Target, a chemotaxis phosphatase CheX-like domain-containing protein from Actinomycetes: MSAPLTVVLPDAKAVKDMLTGLVGKSVGVMPGAPVTPTPTSPVSVAVYVDPSMNVNALCVLDLGASAYTGAALALLPPGGAQDAVEEDGELTSMLTEALHEVVNVLSALFNVPGAPHSKLYKLYAPGDDLPGDIAGSLADFNRLDLAIDVPGYGKGGLSLVIPSRA

Starting design, a 72-residue minibinder: SEEELKKIYEEIAEMMKKFIDYLLEKGMISESQRNSLIRDVDSIDVSDPDALKGFYVVLVNIVDAVIYNASQ

A model of the two together, with the target as the first chain:
Amino acid sequence: MSAPLTVVLPDAKAVKDMLTGLVGKSVGVMPGAPVTPTPTSPVSVAVYVDPSMNVNALCVLDLGASAYTGAALALLPPGGAQDAVEEDGELTSMLTEALHEVVNVLSALFNVPGAPHSKLYKLYAPGDDLPGDIAGSLADFNRLDLAIDVPGYGKGGLSLVIPSRA
Amino acid sequence: SEEELKKIYEEIAEMMKKFIDYLLEKGMISESQRNSLIRDVDSIDVSDPDALKGFYVVLVNIVDAVIYNASQ
């Protein structure tokens, strides 16, 4: 009786509202460049799956978005998050744990009427090896690409991607 | 005025969407790229005085999409 379930990208306002709720302050959101890993620009990748473990969606964050959303959620000092981004080029274990909670909550962006249920399967931190199918999916054009501004912390890029096999 | 600026941004957004659809019609971008670029325009808050920054980013993304297709 019901139509087949379809994975749906949220709009920018939904992302802004979710991030604002997580951070407790208005997060700036505007169009951004697609977030992709380069040798000098590692990314975090959150993988969301349905109950059958099929990949529904990816959330891709550059180092700034990773550190600043995590730090803001965990109420960590801005200086430490800024050092991780600007000097260290990697997340601390504390920032990674906080980011894990951010991307866990972000799964709700995909849990809308008519969509298959999505839950966080795994967060790949910057520098982690990505499975080849996940890495290949980062170039998919079914995507929403945002520049975010986490007040008090800094700016970064966040992309949501629906793989073509989703 | 803020109201006049918002109206201008709304007109720019509409022209940009028409241009994106023209590129699709001419085979310069794919339908998936067109949909992504439309989402980019729709991500711009036309009430924001700084909306022009968003339009610049979308223009860059359009150029990158055209170049990607030409390289395939």

The site centres on two stretches of the target: V29 to P34, a strand running into a loop, and F141 to L146, a loop running into a strand. Target L9, A12, K16 and K155 also line it. The binder approaches with helices 2 and 3 and the loop between them.

All structures and outcomes here are computed predictions, not experimental measurements. Each round alters the template, the best design so far. Below, residues belong to the binder unless marked as the target's.

## Round 1

What does S36->E do in helix 2?

Result: It ranks far worse and is dropped. S36 only grazes target F141, R143 and D145, and the variant cannot be placed reliably. A longer, negative side chain may crowd this spot or repel target D145.

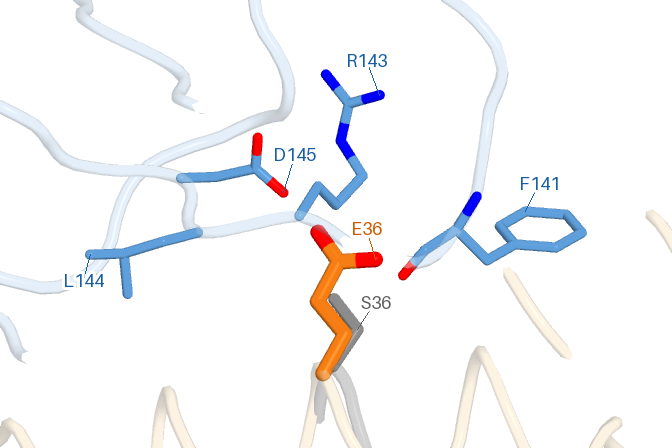
S36->E overlaid on the template's pose near target F141, R143 and D145, with the old side chain gray, the new one orange and target residues blue. In every panel, a dashed line is a polar contact in that particular model; the discussion ignores those that don't recur across predictions.

## Round 2

How does S43->A, further along helix 2, compare?

Result: Predicted affinity is about the same, and the template stays. Both side chains rest against target P31, so the hydroxyl seems dispensable. R39 gains a hydrogen bond to target N142, without evident benefit.

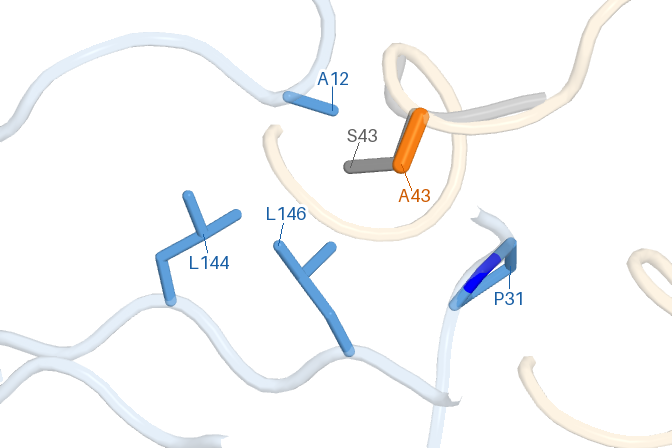
S43->A beside target A12, P31, L144 and L146.

## Round 3

What follows from V57->H in helix 3?

Result: It is predicted to impair binding severely and is discarded. V57 lies against target P31 and G32, whereas the histidine variant finds no dependable placement. The larger, more polar ring probably fits this close contact poorly.

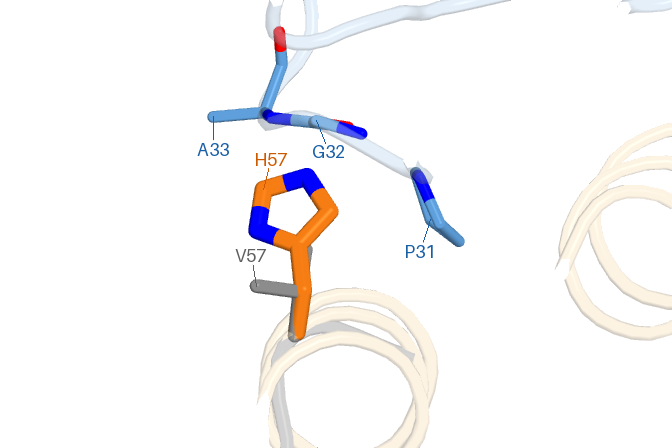
V57->H overlaid on the template's pose near target P31, G32 and A33.

## Round 4

How do Q33->M and R39->V fare together in helix 2?

Result: Predicted affinity is far lower, and neither is kept. In the template, Q33 leans on target F141, while R39 contacts target L9 and hydrogen-bonds to the backbone of target R143. The variant's position is uncertain. Valine's side chain cannot make that bond, but either replacement could contribute to the loss.

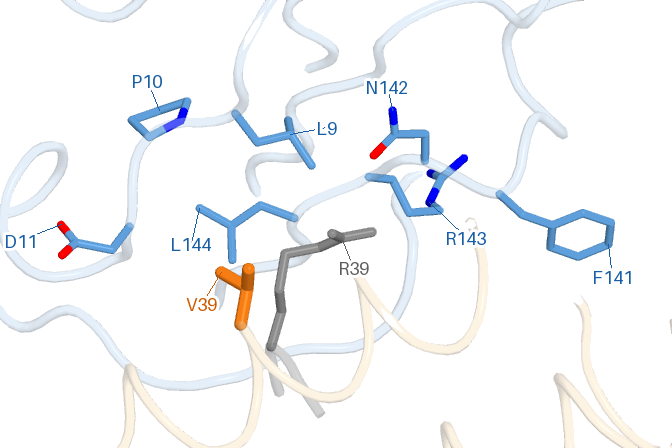
R39->V with target L9, F141, N142 and R143.

## Round 5

What does the charge reversal K53->E do in helix 3?

Result: The variant is predicted to bind more tightly and becomes the template. K53 only brushes target M30, while E53 settles against it, perhaps through its methylene groups. R39 also gains a hydrogen bond to target N142, though that bond brings no clear benefit in round 2.

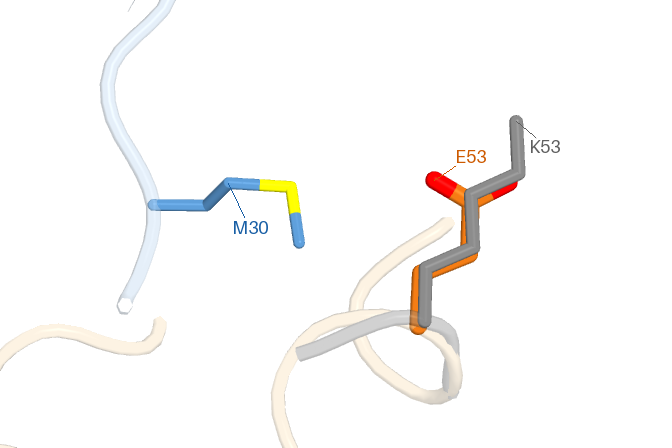
K53->E next to target M30.

## Round 6

What happens when N61->Q lengthens an amide in helix 3?

Result: It is expected to hurt greatly, so N61 stays. Asparagine hydrogen-bonds to the backbone of target G32, and with glutamine no trustworthy complex emerges. One extra methylene may carry the amide past its partner.

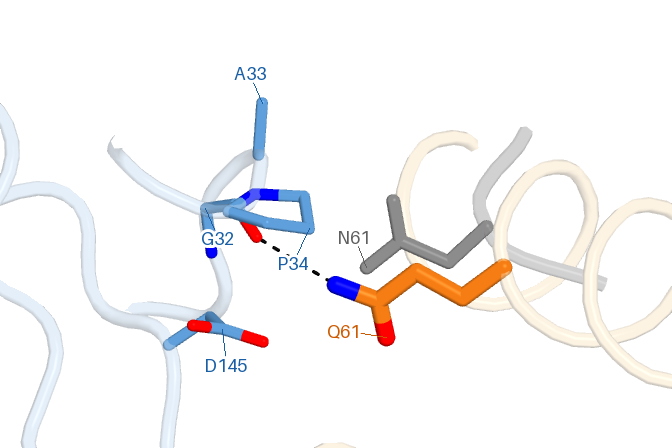
N61->Q near target G32, A33, P34 and D145.

## Round 7

How does an aromatic replacement, N61->Y, fare there?

Result: It ranks far worse and is set aside. The model cannot settle where the variant sits. Tyrosine's hydroxyl lies beyond a bulky ring, probably too far out to reproduce asparagine's bond to target G32.

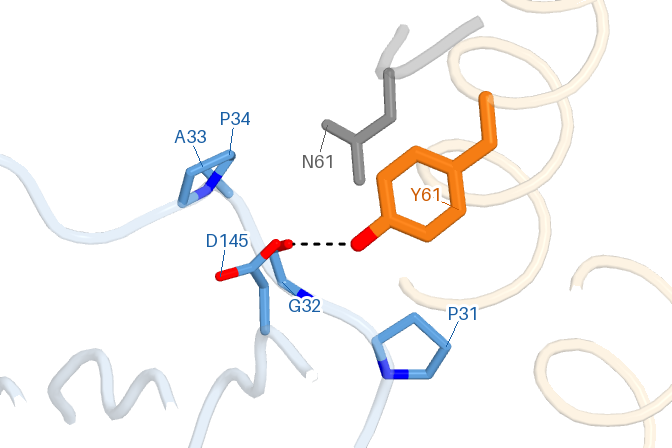
N61->Y alongside target P31 to P34 and D145.

## Round 8

What is the effect of R39->A in helix 2?

Result: The variant is predicted to bind much more weakly, so R39 stays. Arginine lies against target L9 and hydrogen-bonds to target N142 and the backbone of target R143. With alanine, the binder has no reliable placement. This single replacement suggests that arginine's reach and hydrogen-bond donors anchor the helix.

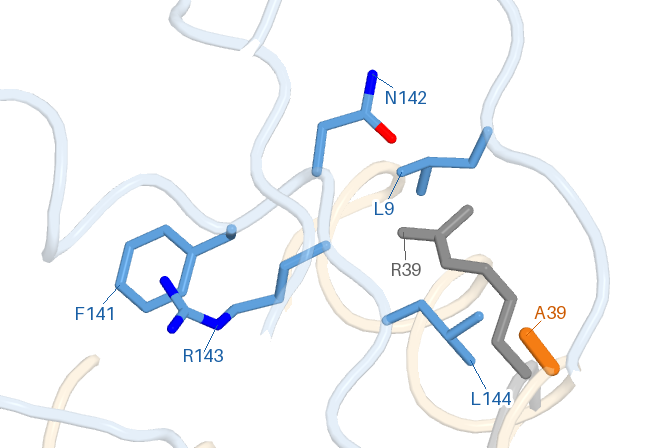
R39->A among target L9, N142 and R143.

## Round 9

What does D40->Q do in helix 2?

Result: The ranking hardly moves, and the template is unchanged. D40 sits near the like charge of target D145. Q40 instead contacts target P31 and hydrogen-bonds to the backbone at target G32 and D145. S36 gains a bond to the backbone of target R143, while S43 loses contact with target P31. Extra hydrogen bonds need not raise predicted affinity, perhaps because they replace bonds to water.

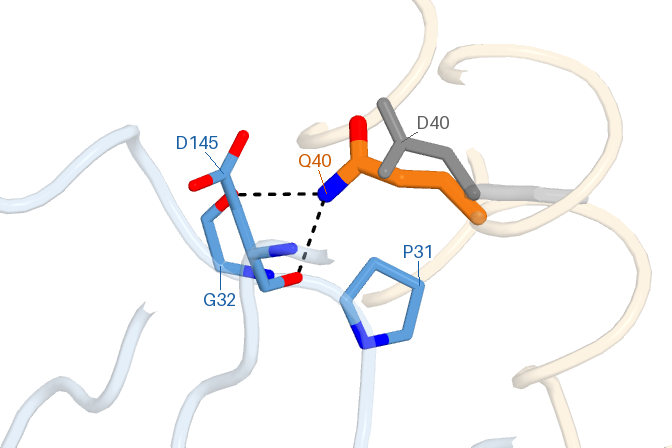
D40->Q with target P31, G32 and D145.

## Round 10

How does R39->A fare alongside the loop replacement P49->K?

Result: The pair is expected to hurt badly and is dropped. P49 has no lasting contact with the target, and the variant cannot be positioned with confidence. Given round 8, losing arginine's contacts is probably explanation enough; lysine's own effect is unknown.

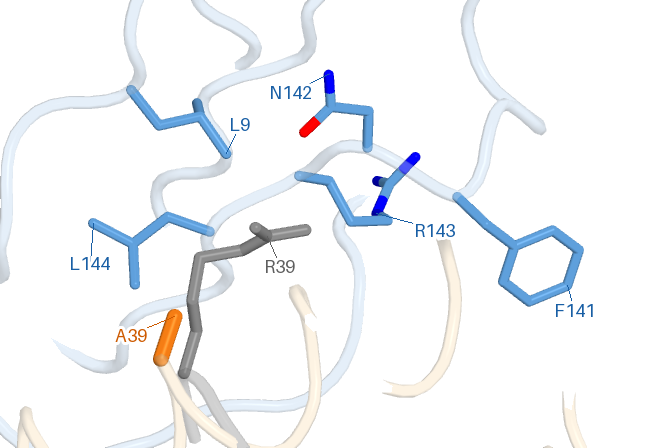
R39->A near target L9 and F141 to L144.

## Round 11

What about R39->I in helix 2 with Y68->S in helix 3?

Result: Predicted affinity is much lower, and the template stands. The modelled complex is unreliable. Isoleucine lacks arginine's hydrogen-bonding group, and serine lacks the ring that Y68 lays against target F141. Either loss may matter, and this round cannot separate them.

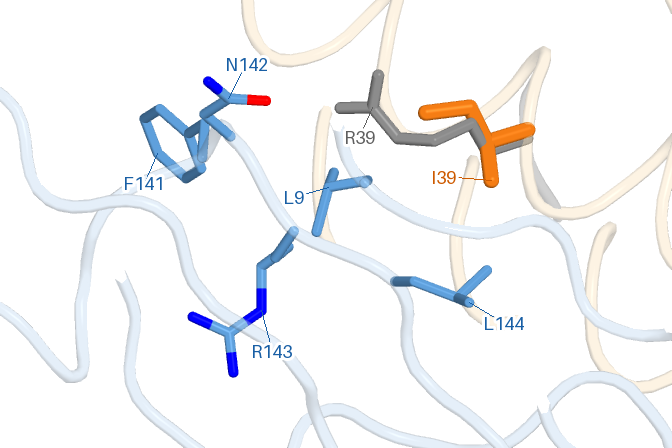
R39->I overlaid on the template's pose beside target L9, N142 and R143.

## Round 12

What does A51->V do in helix 3?

Result: It is expected to help and joins E53 in the template. A51 makes no consistent target contact, whereas V51 lightly touches target M30, and loop residue D48 now rests on that methionine too. The larger nonpolar side chain may help seat the neighbouring loop.

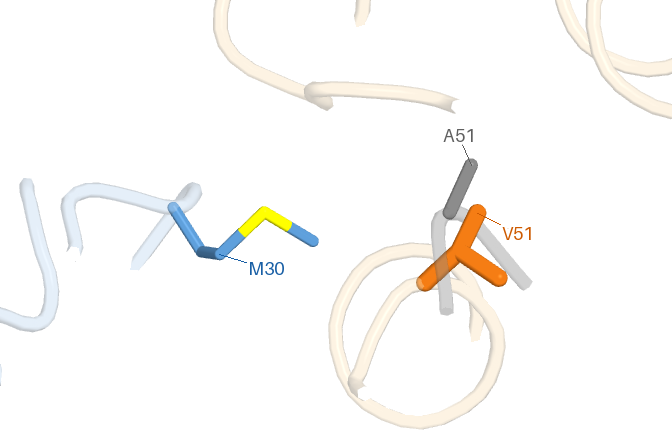
A51->V beside target M30.

## Round 13

How does V58->I in helix 3 compare?

Result: Predicted binding is essentially unchanged, so V58 stays. Both side chains press on target P31, which apparently tolerates the extra carbon. A salt bridge appears between D50 and target K155 without lifting the ranking.

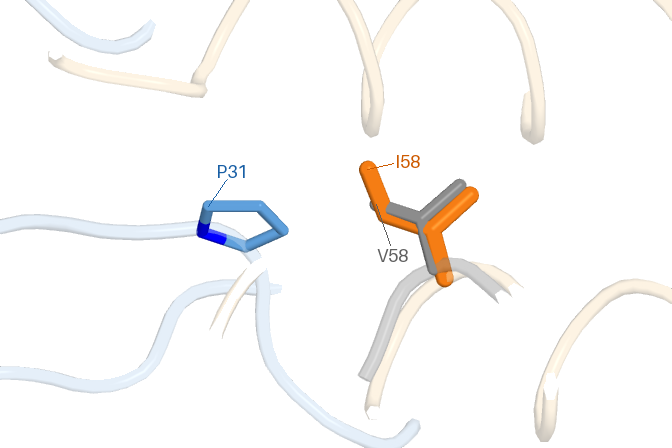
V58->I next to target P31.

## Round 14

What happens when S32->W and S43->M enlarge two side chains in helix 2?

Result: The pair ranks far worse and is discarded. S32 only skims target F141, while W32 lies against target F141 and N142. M43 keeps serine's contact with target P31 and adds target A12, M30 and L146. D40 now meets target P31 and is no longer close to target D145, but D48 loses target M30. These mostly richer contacts do not explain the loss, and neither replacement can be singled out.

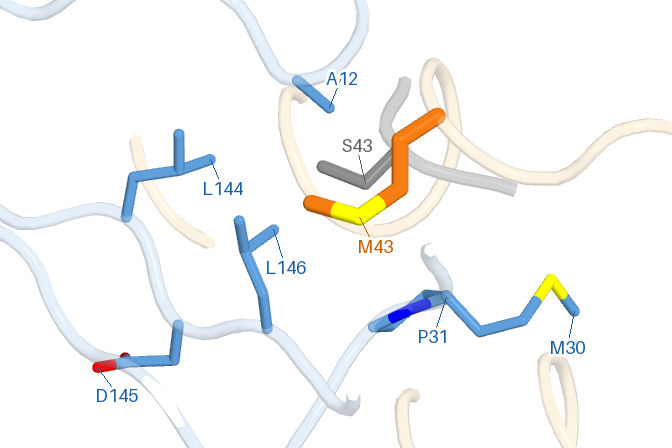
S43->M among target A12, M30, P31 and L146.

## Round 15

How do D45->G in the loop and N61->I in helix 3 fare?

Result: Together they are predicted to impair binding greatly, and neither is kept. G45 gives up aspartate's faint contacts with target K16 and M30. I61 touches target G32 but lacks asparagine's hydrogen bond. V46 gains contact with target A12 and E53 with target M30, while D48 loses target M30 and V57 loses target G32. The missing bond and a more flexible loop are both plausible causes.

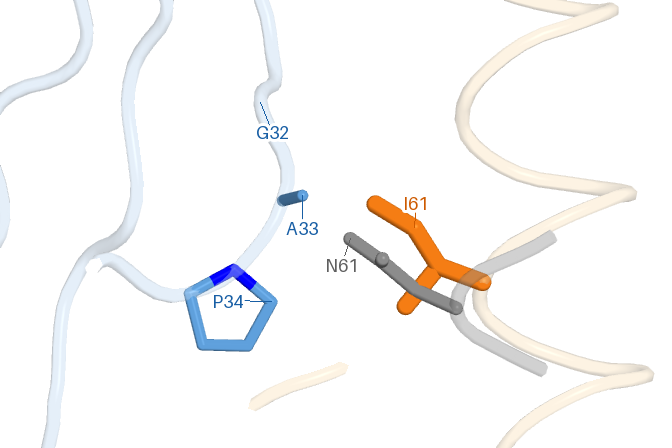
N61->I with target G32, A33 and P34.

## Round 16

What does the nonpolar replacement D40->L do in helix 2?

Result: Predicted affinity is lower, and the template holds. Leucine removes the like-charge pairing and lies against target P31 and D145. However, S43 loses target P31, and N61 loses its bond to target G32. Leucine's branched bulk may disturb these neighbours.

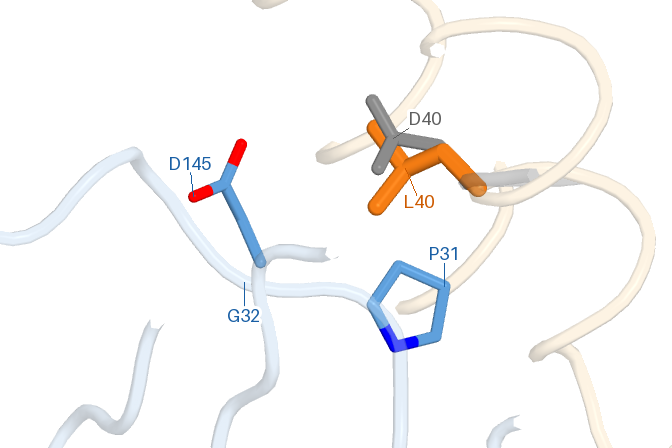
D40->L near target P31, G32 and D145.

## Round 17

What follows from D45->Y in the loop?

Result: It ranks worse, so D45 stays. Aspartate grazes target K16 and M30, while tyrosine finds no steady partner. Target M30 exchanges contact with D48 for contact with E53. Aspartate may support the loop's shape or weakly attract target K16.

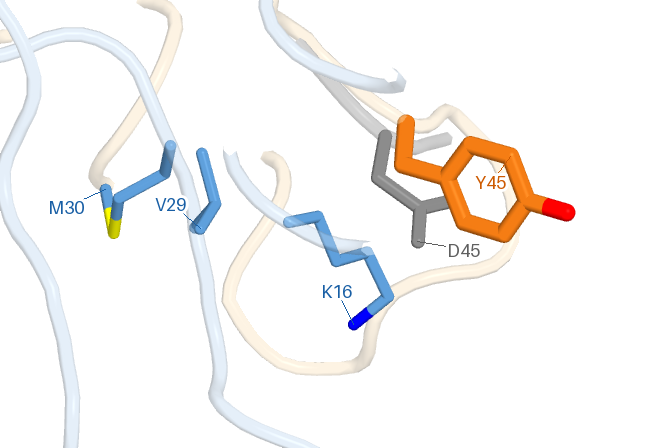
D45->Y with target K16, V29 and M30.

## Round 18

How does a positive charge, N61->K, fare in helix 3?

Result: The variant is predicted to bind more weakly and is dropped. Lysine preserves the hydrogen bond to the backbone of target G32 and adds a salt bridge with target D145. The contacts alone do not account for the decline; stripping water from lysine and ordering its long chain may cost more than they return.

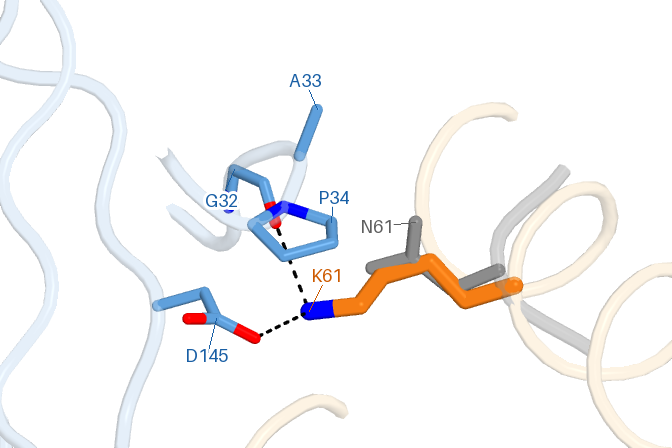
N61->K beside target G32, A33, P34 and D145.

## Round 19

What do D40->S and S43->A do together in helix 2?

Result: They are predicted to improve binding, and both enter the template. S40 removes the negative charge near target D145 and only brushes target P31, while A43 maintains serine's contact with that proline. S43->A alone is neutral on an earlier template, which points toward D40->S, although that replacement is never tested alone. Since glutamine is neutral at position 40 and leucine ranks worse, small size may matter as well as charge.

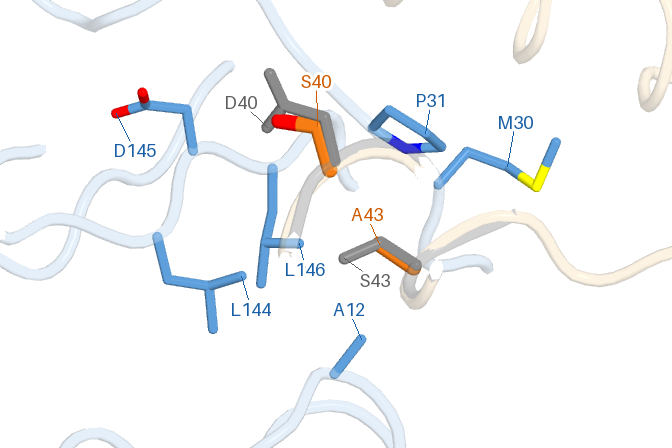
D40->S and S43->A with target A12, M30, P31 and L144 to L146.

## What the predictions favor

The best design overall carries D40->S, S43->A, A51->V and K53->E. It ranks far better than the start, and its interface is modelled with confidence.

Final sequence: SEEELKKIYEEIAEMMKKFIDYLLEKGMISESQRNSLIRSVDAIDVSDPDVLEGFYVVLVNIVDAVIYNASQ

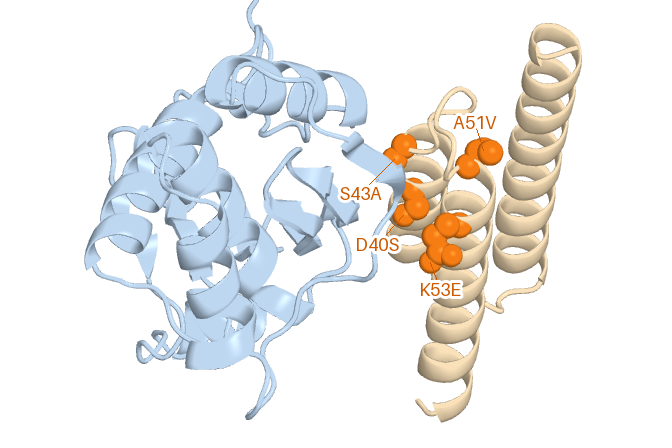
The whole final complex, with the target pale blue, the binder pale orange and side chains that differ from the start as orange spheres.

The predictions favor two polar anchors. R39 reaches target L9, N142 and R143, and every variant lacking it ranks far worse. N61 bonds to the backbone of target G32, where its short amide outranks glutamine, tyrosine and lysine.

Around target P31, the models favor compact nonpolar side chains: A43, I44, V57 and V58. Serine is tolerated at 43 and isoleucine at 58. Q33 and Y68 cover target F141, though neither is varied alone. Near target M30, valine at 51 and glutamate at 53 are favored, with D48 making the steady contact in the final model. Near target D145, the preferred combination is a small, neutral serine at 40 with alanine at 43.

The predictions argue against replacing either anchor, and against glutamate at 36, leucine at 40, tyrosine at 45, histidine at 57, or tryptophan at 32 paired with methionine at 43. At this site they appear to reward side chains of fitting size and chemistry more than additional contacts.